Q: What is the target, and where is its site?

A: It is the bacterial serine/threonine-protein kinase BtrW, or possibly one domain of it. The site spans helices and loops, mixing hydrophobic and charged side chains. All structures and binding outcomes here are computed, with no affinity measurements behind them.

Q: The target sequence is MKSGENLIVKIKNDIGAIAELREKVGAFCAANKMPLKSVNNVKLAVDEILTNVISYAFKDRDTHEIIVRAGLSQSFLHIEIEDDGWQFNPLRLPEPDIEKPLEERQIGGLGVYLVRKIMDGVEYRRENEKNILIMKKNIAIMQ

The starting binder, a 71-residue minibinder, is SDVIKEILAFLKENPDVFKQVAVFLLEKRDNFGKISESDEEEVVRFLKKHTGDKFTDEQLKQAIYELLKII

A model of the two together, with the target as the first chain:
């Protein structure tokens, strides 16, 4: 039985590590029988947030760890992404102007905007010298 | 079809294009998961700009339909 109530994965602050983590989170979601669309959305959100963390939270050349925790609570999947980088809240990135035609929209901020559209909740905290980004996804399933 | 899979593979390889389309589709779809003809045509024009004349309008419309199923 591969389904667990919690997943904890540590990765280095390296773009190359994201794909493996995305696959582990996707497998965790699938093992908990989440619909394919929800699994795809979670994988997209994790991919985007980790890319932002690795791109912006580390200003030195040292190896840092990012801890990703996933768990089910009540009707929600919760995902926590923790890093020990500089204070950086990706949720404060500028939003795209969605009233413009598609071809005129800015690319900046699209990733976080997408995360907000496909996840049911996203929040950020800075605690004990750590950045903590929390996402949740409703897992109510119609079979 | 193989062509639809090719279009979807292009989007996976071009994440900025994918994100632009995905955000637009999520914003424009109605309560039944459908988009208007004018919005569909806007996405088709956008995708043709990024893929050239490689795909027909109908092939791109089918790819949009498949995207709506997975986002």
């Amino acid at each position: 039985m591969k389904s667990g109530e919690n997943l904890i994965v540590k990765i280095k602050n390296d773009i190359g590590a994201i794909a493996e983590l995305r696959e582990k989170v996707g497998a965790f979601c699938a093992a908990n029988k989440m619909p394919l669309k929800s699994v795809n959305n979670v994988k997209l959100a994790v991919d985007e947030i980790l890319t932002n963390v690795i791109s912006y939270a580390f200003k030195d050349r040292d190896t840092h760890e990012i801890i990703v925790r996933a768990g089910l609570s009540q009707s929600f999947l919760h995902i926590e992404i923790e890093d020990d980088g500089w204070q950086f809240n990706p949720l404060r990135l500028p939003e795209p102007d969605i009233e413009k035609p598609l071809e005129e929209r800015q690319i900046g901020g699209l990733g976080v905007y997408l995360v907000r559209k496909i996840m049911d909740g996203v929040e950020y905290r800075r605690e004990n010298e750590k950045n903590i980004l929390i996402m949740k996804k409703n897992i109510a399933i119609m079979q | 079809s193989d062509v639809i899979k090719e279009i979807l593979a292009f989007l996976k390889e071009n994440p900025d294009v994918f994100k632009q389309v995905a955000v637009f589709l999520l914003e424009k779809r109605d309560n039944f998961g459908k988009i208007s003809e004018s919005d569909e045509e806007e996405v088709v024009r956008f995708l043709k700009k990024h893929t050239g004349d490689k795909f027909t309008d109908e092939q791109l419309k089918q790819a949009i339909y498949e995207l709506l199923k997975i986002i």

How do they meet?

A: Binder helix 2 lies against target L44, E48 and a stretch from I98 to K117, while helix 3 meets target L102 and E103. Each candidate carries binder mutations and is compared with the parent sequence, the best design so far.

Q: What do F18I, V23P and F46Y do? F18 contacts target L44, V23 target L110, Y113 and L114, and F46 target L102 and E103.

A: The modelled interface deteriorates sharply, leaving no reliable pose. Proline probably disrupts helix 2, though the mutations cannot be separated.

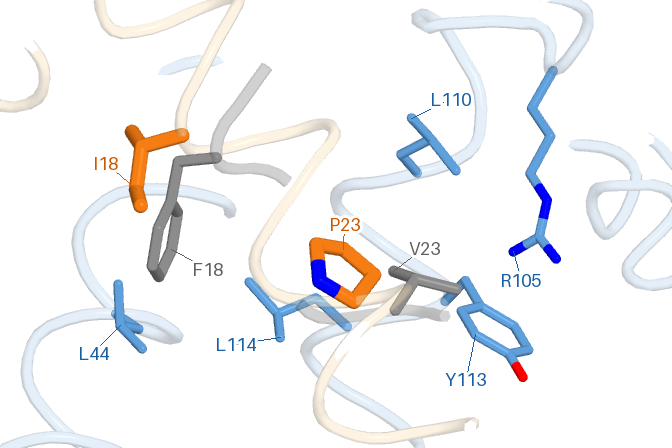
V23P and F18I near target L44, L110, Y113 and L114, with old side chains gray, new ones orange and target residues blue. Here and below, any dashes link polar atoms that lie close in one sampled model; only those that persist from model to model count as bonds in the text.

Q: And Q20L with I70M? Q20 rests on target L110, while I70 grazes target K37, N40 and N41.

A: This candidate comes out ahead in the prediction and becomes the parent sequence. L20 touches target L110 and R105, binder K19 adds packing, and M70 stays peripheral. Leucine plausibly suits the greasy surface better than glutamine.

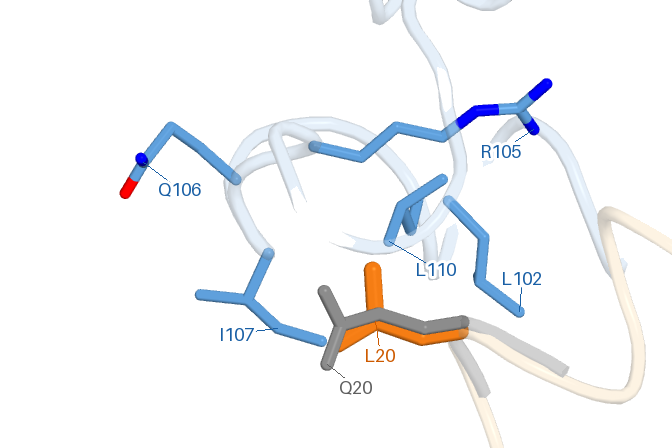
Q20L near target R105 and L110.

Q: What about E13D, K69D and I71L? E13 has no lasting contact, K69 brushes target K37, and I71's backbone hydrogen-bonds to target N41.

A: The prediction is essentially unchanged, so the parent sequence stays. L71 loses the hydrogen bond, while D13 and D69 remain marginal, suggesting these positions contribute little.

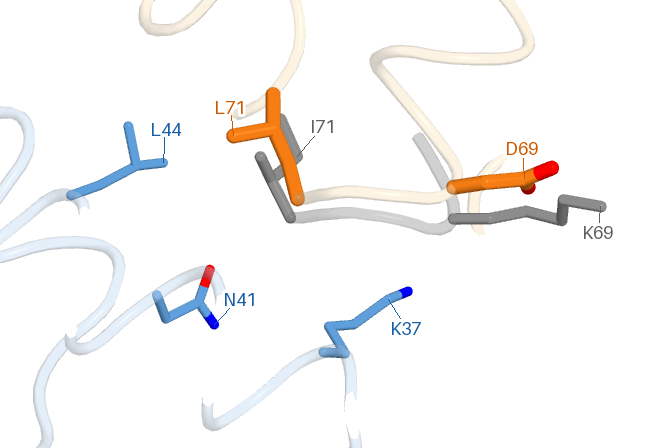
I71L and K69D near target K37, N41 and L44.

Q: How do K19A and M70W fare? K19 salt-bridges target E48 and touches target I107 and L110; M70 skims target K37, N40 and N41.

A: The pair is predicted to impair binding and is dropped. W70 gains contact with target N40 and L44, but A19 keeps only target L110. Losing the charge pair probably outweighs the added packing.

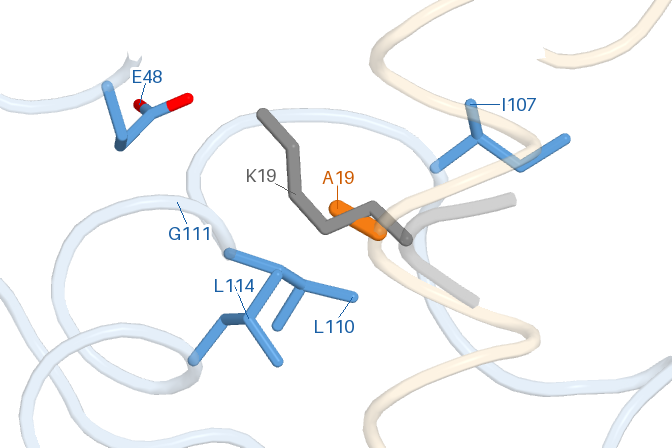
K19A near target E48, I107 and L110.

Q: Suppose K19M replaces that bridging lysine, alongside L26Y and L68Q? L26 leans on target K117, and L68 grazes target K37.

A: The candidate falls behind in the prediction. M19 packs broadly, Y26 hydrogen-bonds to target K117's backbone, and Q68 makes no lasting contact. Methionine cannot pair with target E48's charge, a possible cause.

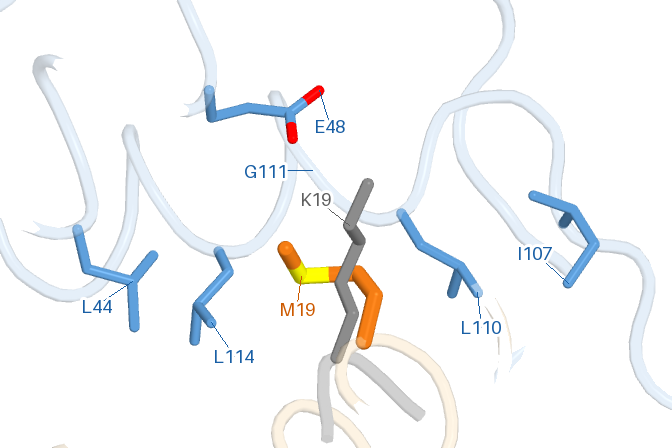
K19M near target E48, L110, G111 and L114.

Q: What of V21W, A22L and F46Y? V21 brushes target L102, A22 brushes target L114, and F46 covers target L102 and E103.

A: The modelled interface deteriorates greatly. W21 finds no partner, and Y46 keeps the same neighbours. L22 reaches target L44 and L114, while binder F18 loses target L44, perhaps through crowding.

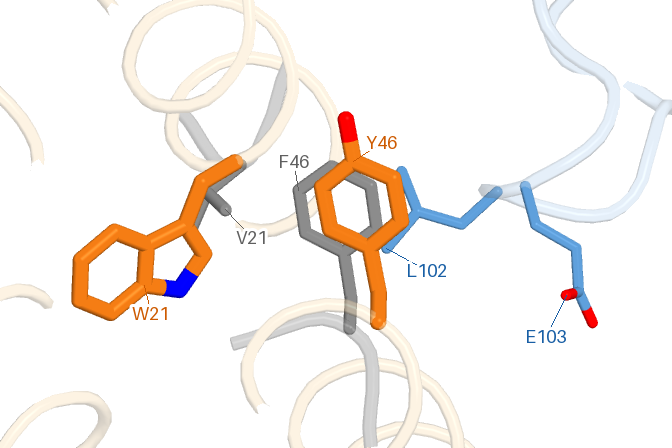
F46Y and V21W near target L102 and E103.

Q: And D16P, E27F and I71M? D16 touches target I107, E27 touches target I98 and salt-bridges target R105, and I71 hydrogen-bonds to target N41.

A: They come out far behind in the prediction. P16 and M71 retain their contacts, but F27 keeps only target I98. The missing salt bridge may be responsible, as may proline's effect on the helix.

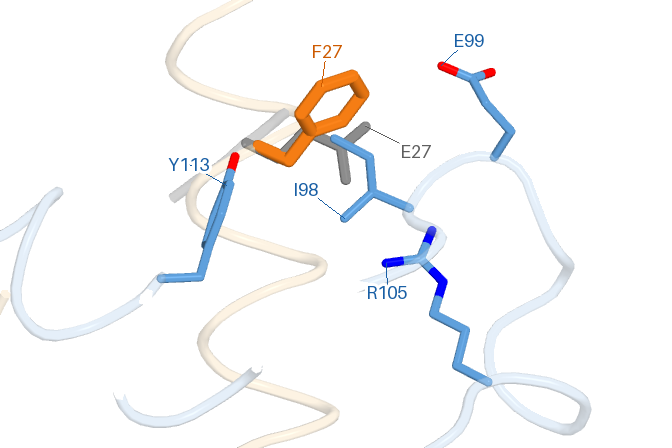
E27F near target I98 and R105.

Q: What follows from L26E, V43L and F46Q? L26 meets target K117, V43 grazes target L102, and F46 sits on target L102 and E103.

A: They are predicted to impair binding severely, and no dependable pose emerges. Making two hydrophobic contact residues polar is a plausible cause.

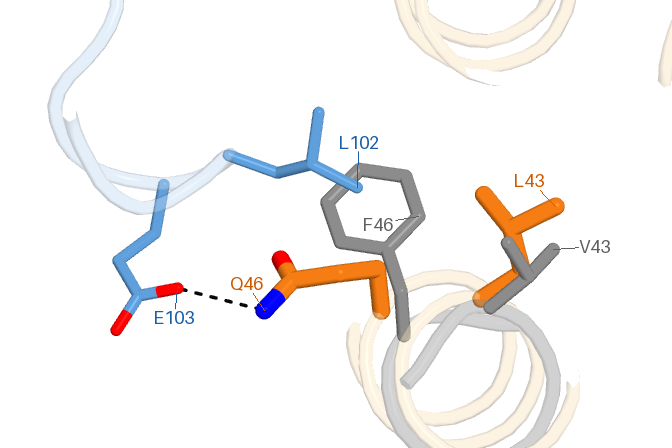
F46Q and V43L near target L102 and E103.

Q: How about D16N with I71L? D16 lies against target I107, and I71's backbone bonds to target N41.

A: The modelled interface holds about level, and neither is adopted. N16 still touches target I107, while L71 loses the bond. Neither that charge nor that bond appears essential.

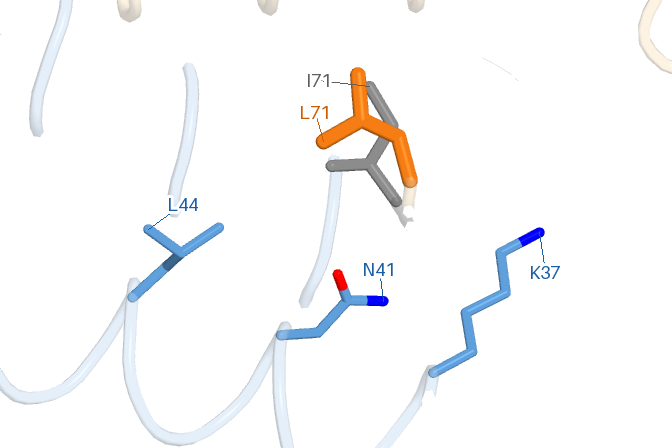
I71L near target K37 and N41.

Q: What about F18V and F24Y, where F18 contacts target L44 and F24 target L102?

A: The modelled interface deteriorates markedly. Y24 keeps target L102 and adds R105, but V18 loses contact, and binder K19 and V23 leave target L110. Valine may be too short, though tyrosine's hydroxyl could also interfere.

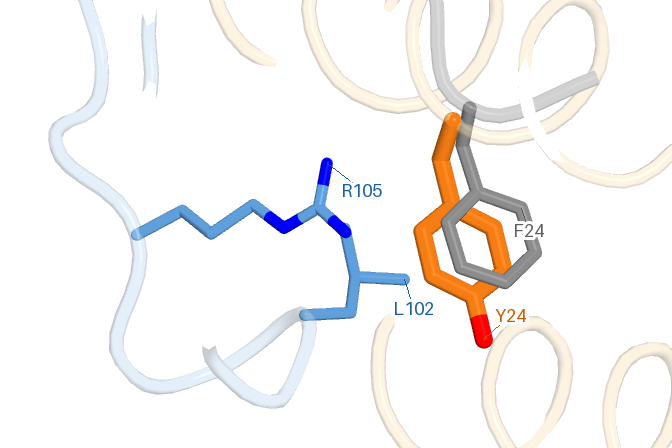
F24Y near target L102 and R105.

Q: And K19R, A22L and E42G? K19 pairs with target E48, A22 skims target L114, and E42 packs against target L102 and hydrogen-bonds to its backbone.

A: This set comes out behind in the prediction. R19 preserves the salt bridge, but G42 loses the hydrogen bond and may loosen helix 3. L22 again reaches target L44 as binder F18 loses it.

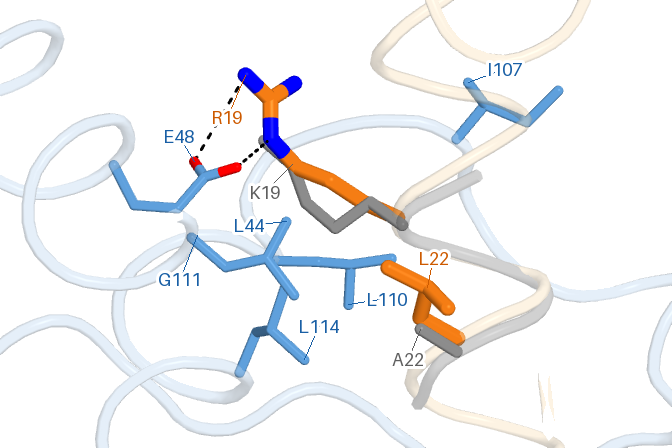
K19R and A22L near target L44, E48 and L114.

Q: What happens with D16T, F18K and L20P? D16 touches target I107, F18 target L44, and L20 target R105 and L110.

A: The candidate lands far behind in the prediction. T16 and K18 only graze their partners. P20 contacts target I107 and L110 but probably distorts the helix, and lysine is a poor match for a leucine surface.

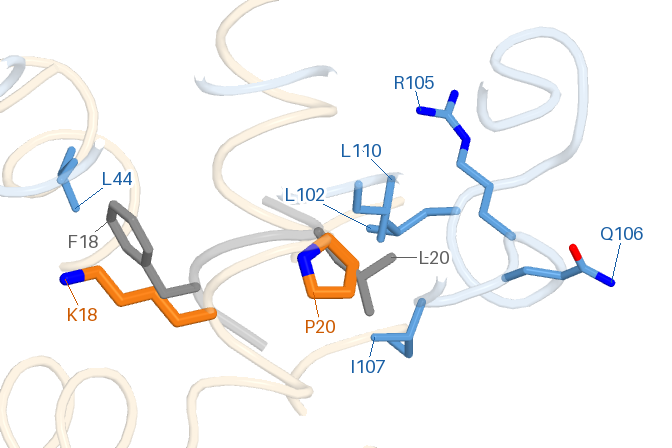
L20P and F18K near target L44, I107 and L110.

Q: How do E27K, F46V and I71T fare? E27 bridges to target R105, F46 covers target L102 and E103, and I71 bonds to target N41.

A: The modelled interface deteriorates drastically, with no trustworthy pose. K27 would put a positive charge beside target R105, and V46 would cover less surface; either could contribute.

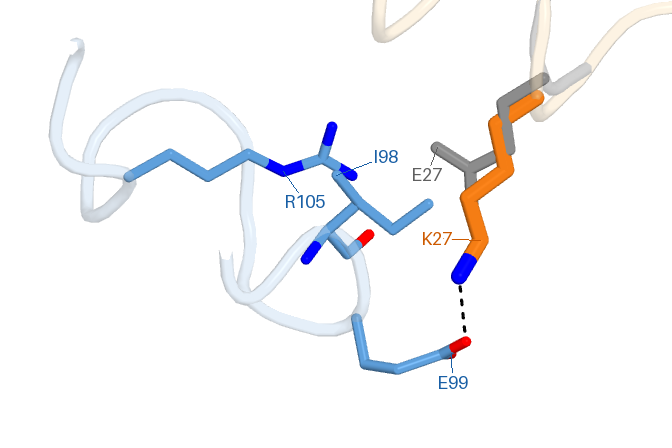
E27K near target I98 and R105.

Q: What about I35L, H50K and K69D? I35 and H50 have no lasting target contact, and K69 brushes target K37.

A: The modelled interface improves, and all three enter the parent sequence. Their own contacts are unchanged, although binder V43 now packs against target L102. The contacts do not clearly explain the gain.

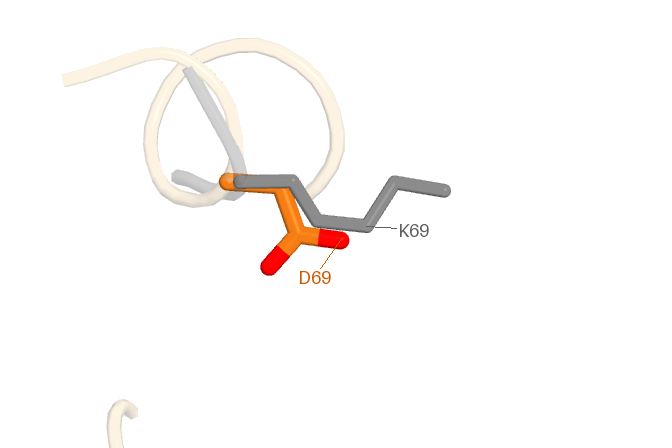
K69D, with no target residue close enough to draw.

Q: And K19T, F24L and L26I? K19 salt-bridges target E48, F24 contacts target L102, and L26 now only skims target L114, K117 and I118.

A: The combination is predicted to impair binding. L24 keeps target L102, and I26 meets target K117. T19 hydrogen-bonds to target E48, probably a weaker substitute for the salt bridge.

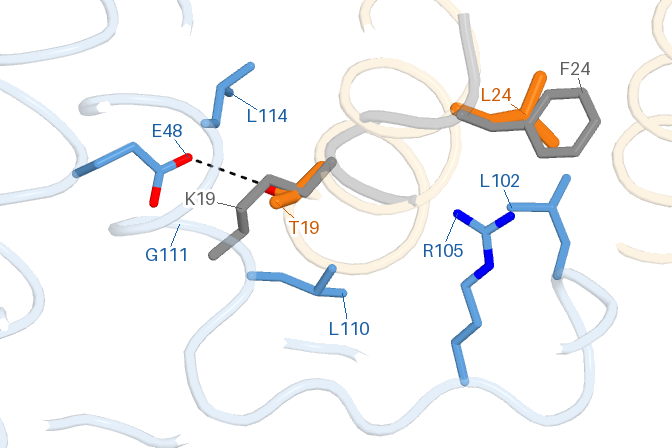
K19T and F24L near target E48, L102 and L110.

Q: What do K19R, V23I and D69A do? K19 pairs with target E48, V23 sits among target L110, Y113 and L114, and D69 grazes target K37.

A: Together they are predicted to improve binding and are carried forward. R19 keeps the salt bridge and adds target L110, I23 keeps all three neighbours, and A69 stays marginal. Isoleucine may fill that patch better. Arginine also appeared in a losing candidate, so its own contribution is uncertain.

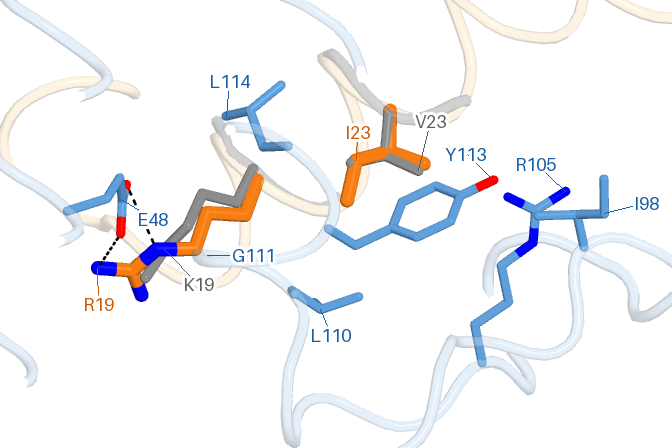
V23I and K19R near target E48, L110, Y113 and L114.

Q: Which design is best overall?

A: That one, which comes out far ahead of the start in the prediction. It carries K19R, Q20L, V23I, I35L, H50K, K69A and I70M.

Its sequence is SDVIKEILAFLKENPDVFRLVAIFLLEKRDNFGKLSESDEEEVVRFLKKKTGDKFTDEQLKQAIYELLAMI

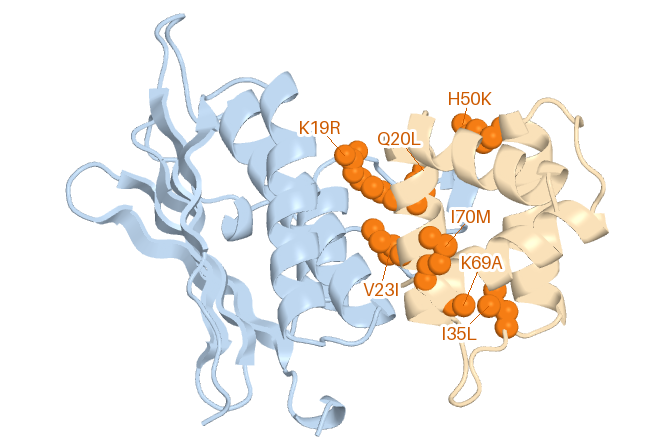
The final complex, with the target pale blue, the binder pale orange and side chains that differ from the start as orange spheres.

Q: What does this target want from a binder?

A: Mutations came in groups, so each preference is an inference. The predictions favor an intact helix 2 with a hydrophobic face: binder F18 on target L44, L20 on target L110, a small residue at 22, and I23 against target L110, Y113 and L114. Binder F24, V43 and F46 gather around target L102, whose backbone hydrogen-bonds to binder E42.

They also favor complementary charges: lysine or arginine at binder position 19 for target E48, and glutamate at 27, which pairs with target R105 initially and target K117 in the final model. Binder K49 pairs with target E103. Binder positions 13, 69 and 71 appear more tolerant.

The changes to avoid are those seen only in candidates predicted to bind worse: proline in helix 2, a neutral residue at 19, leucine at 22, and replacement of binder F18, F24, E27, E42 or F46.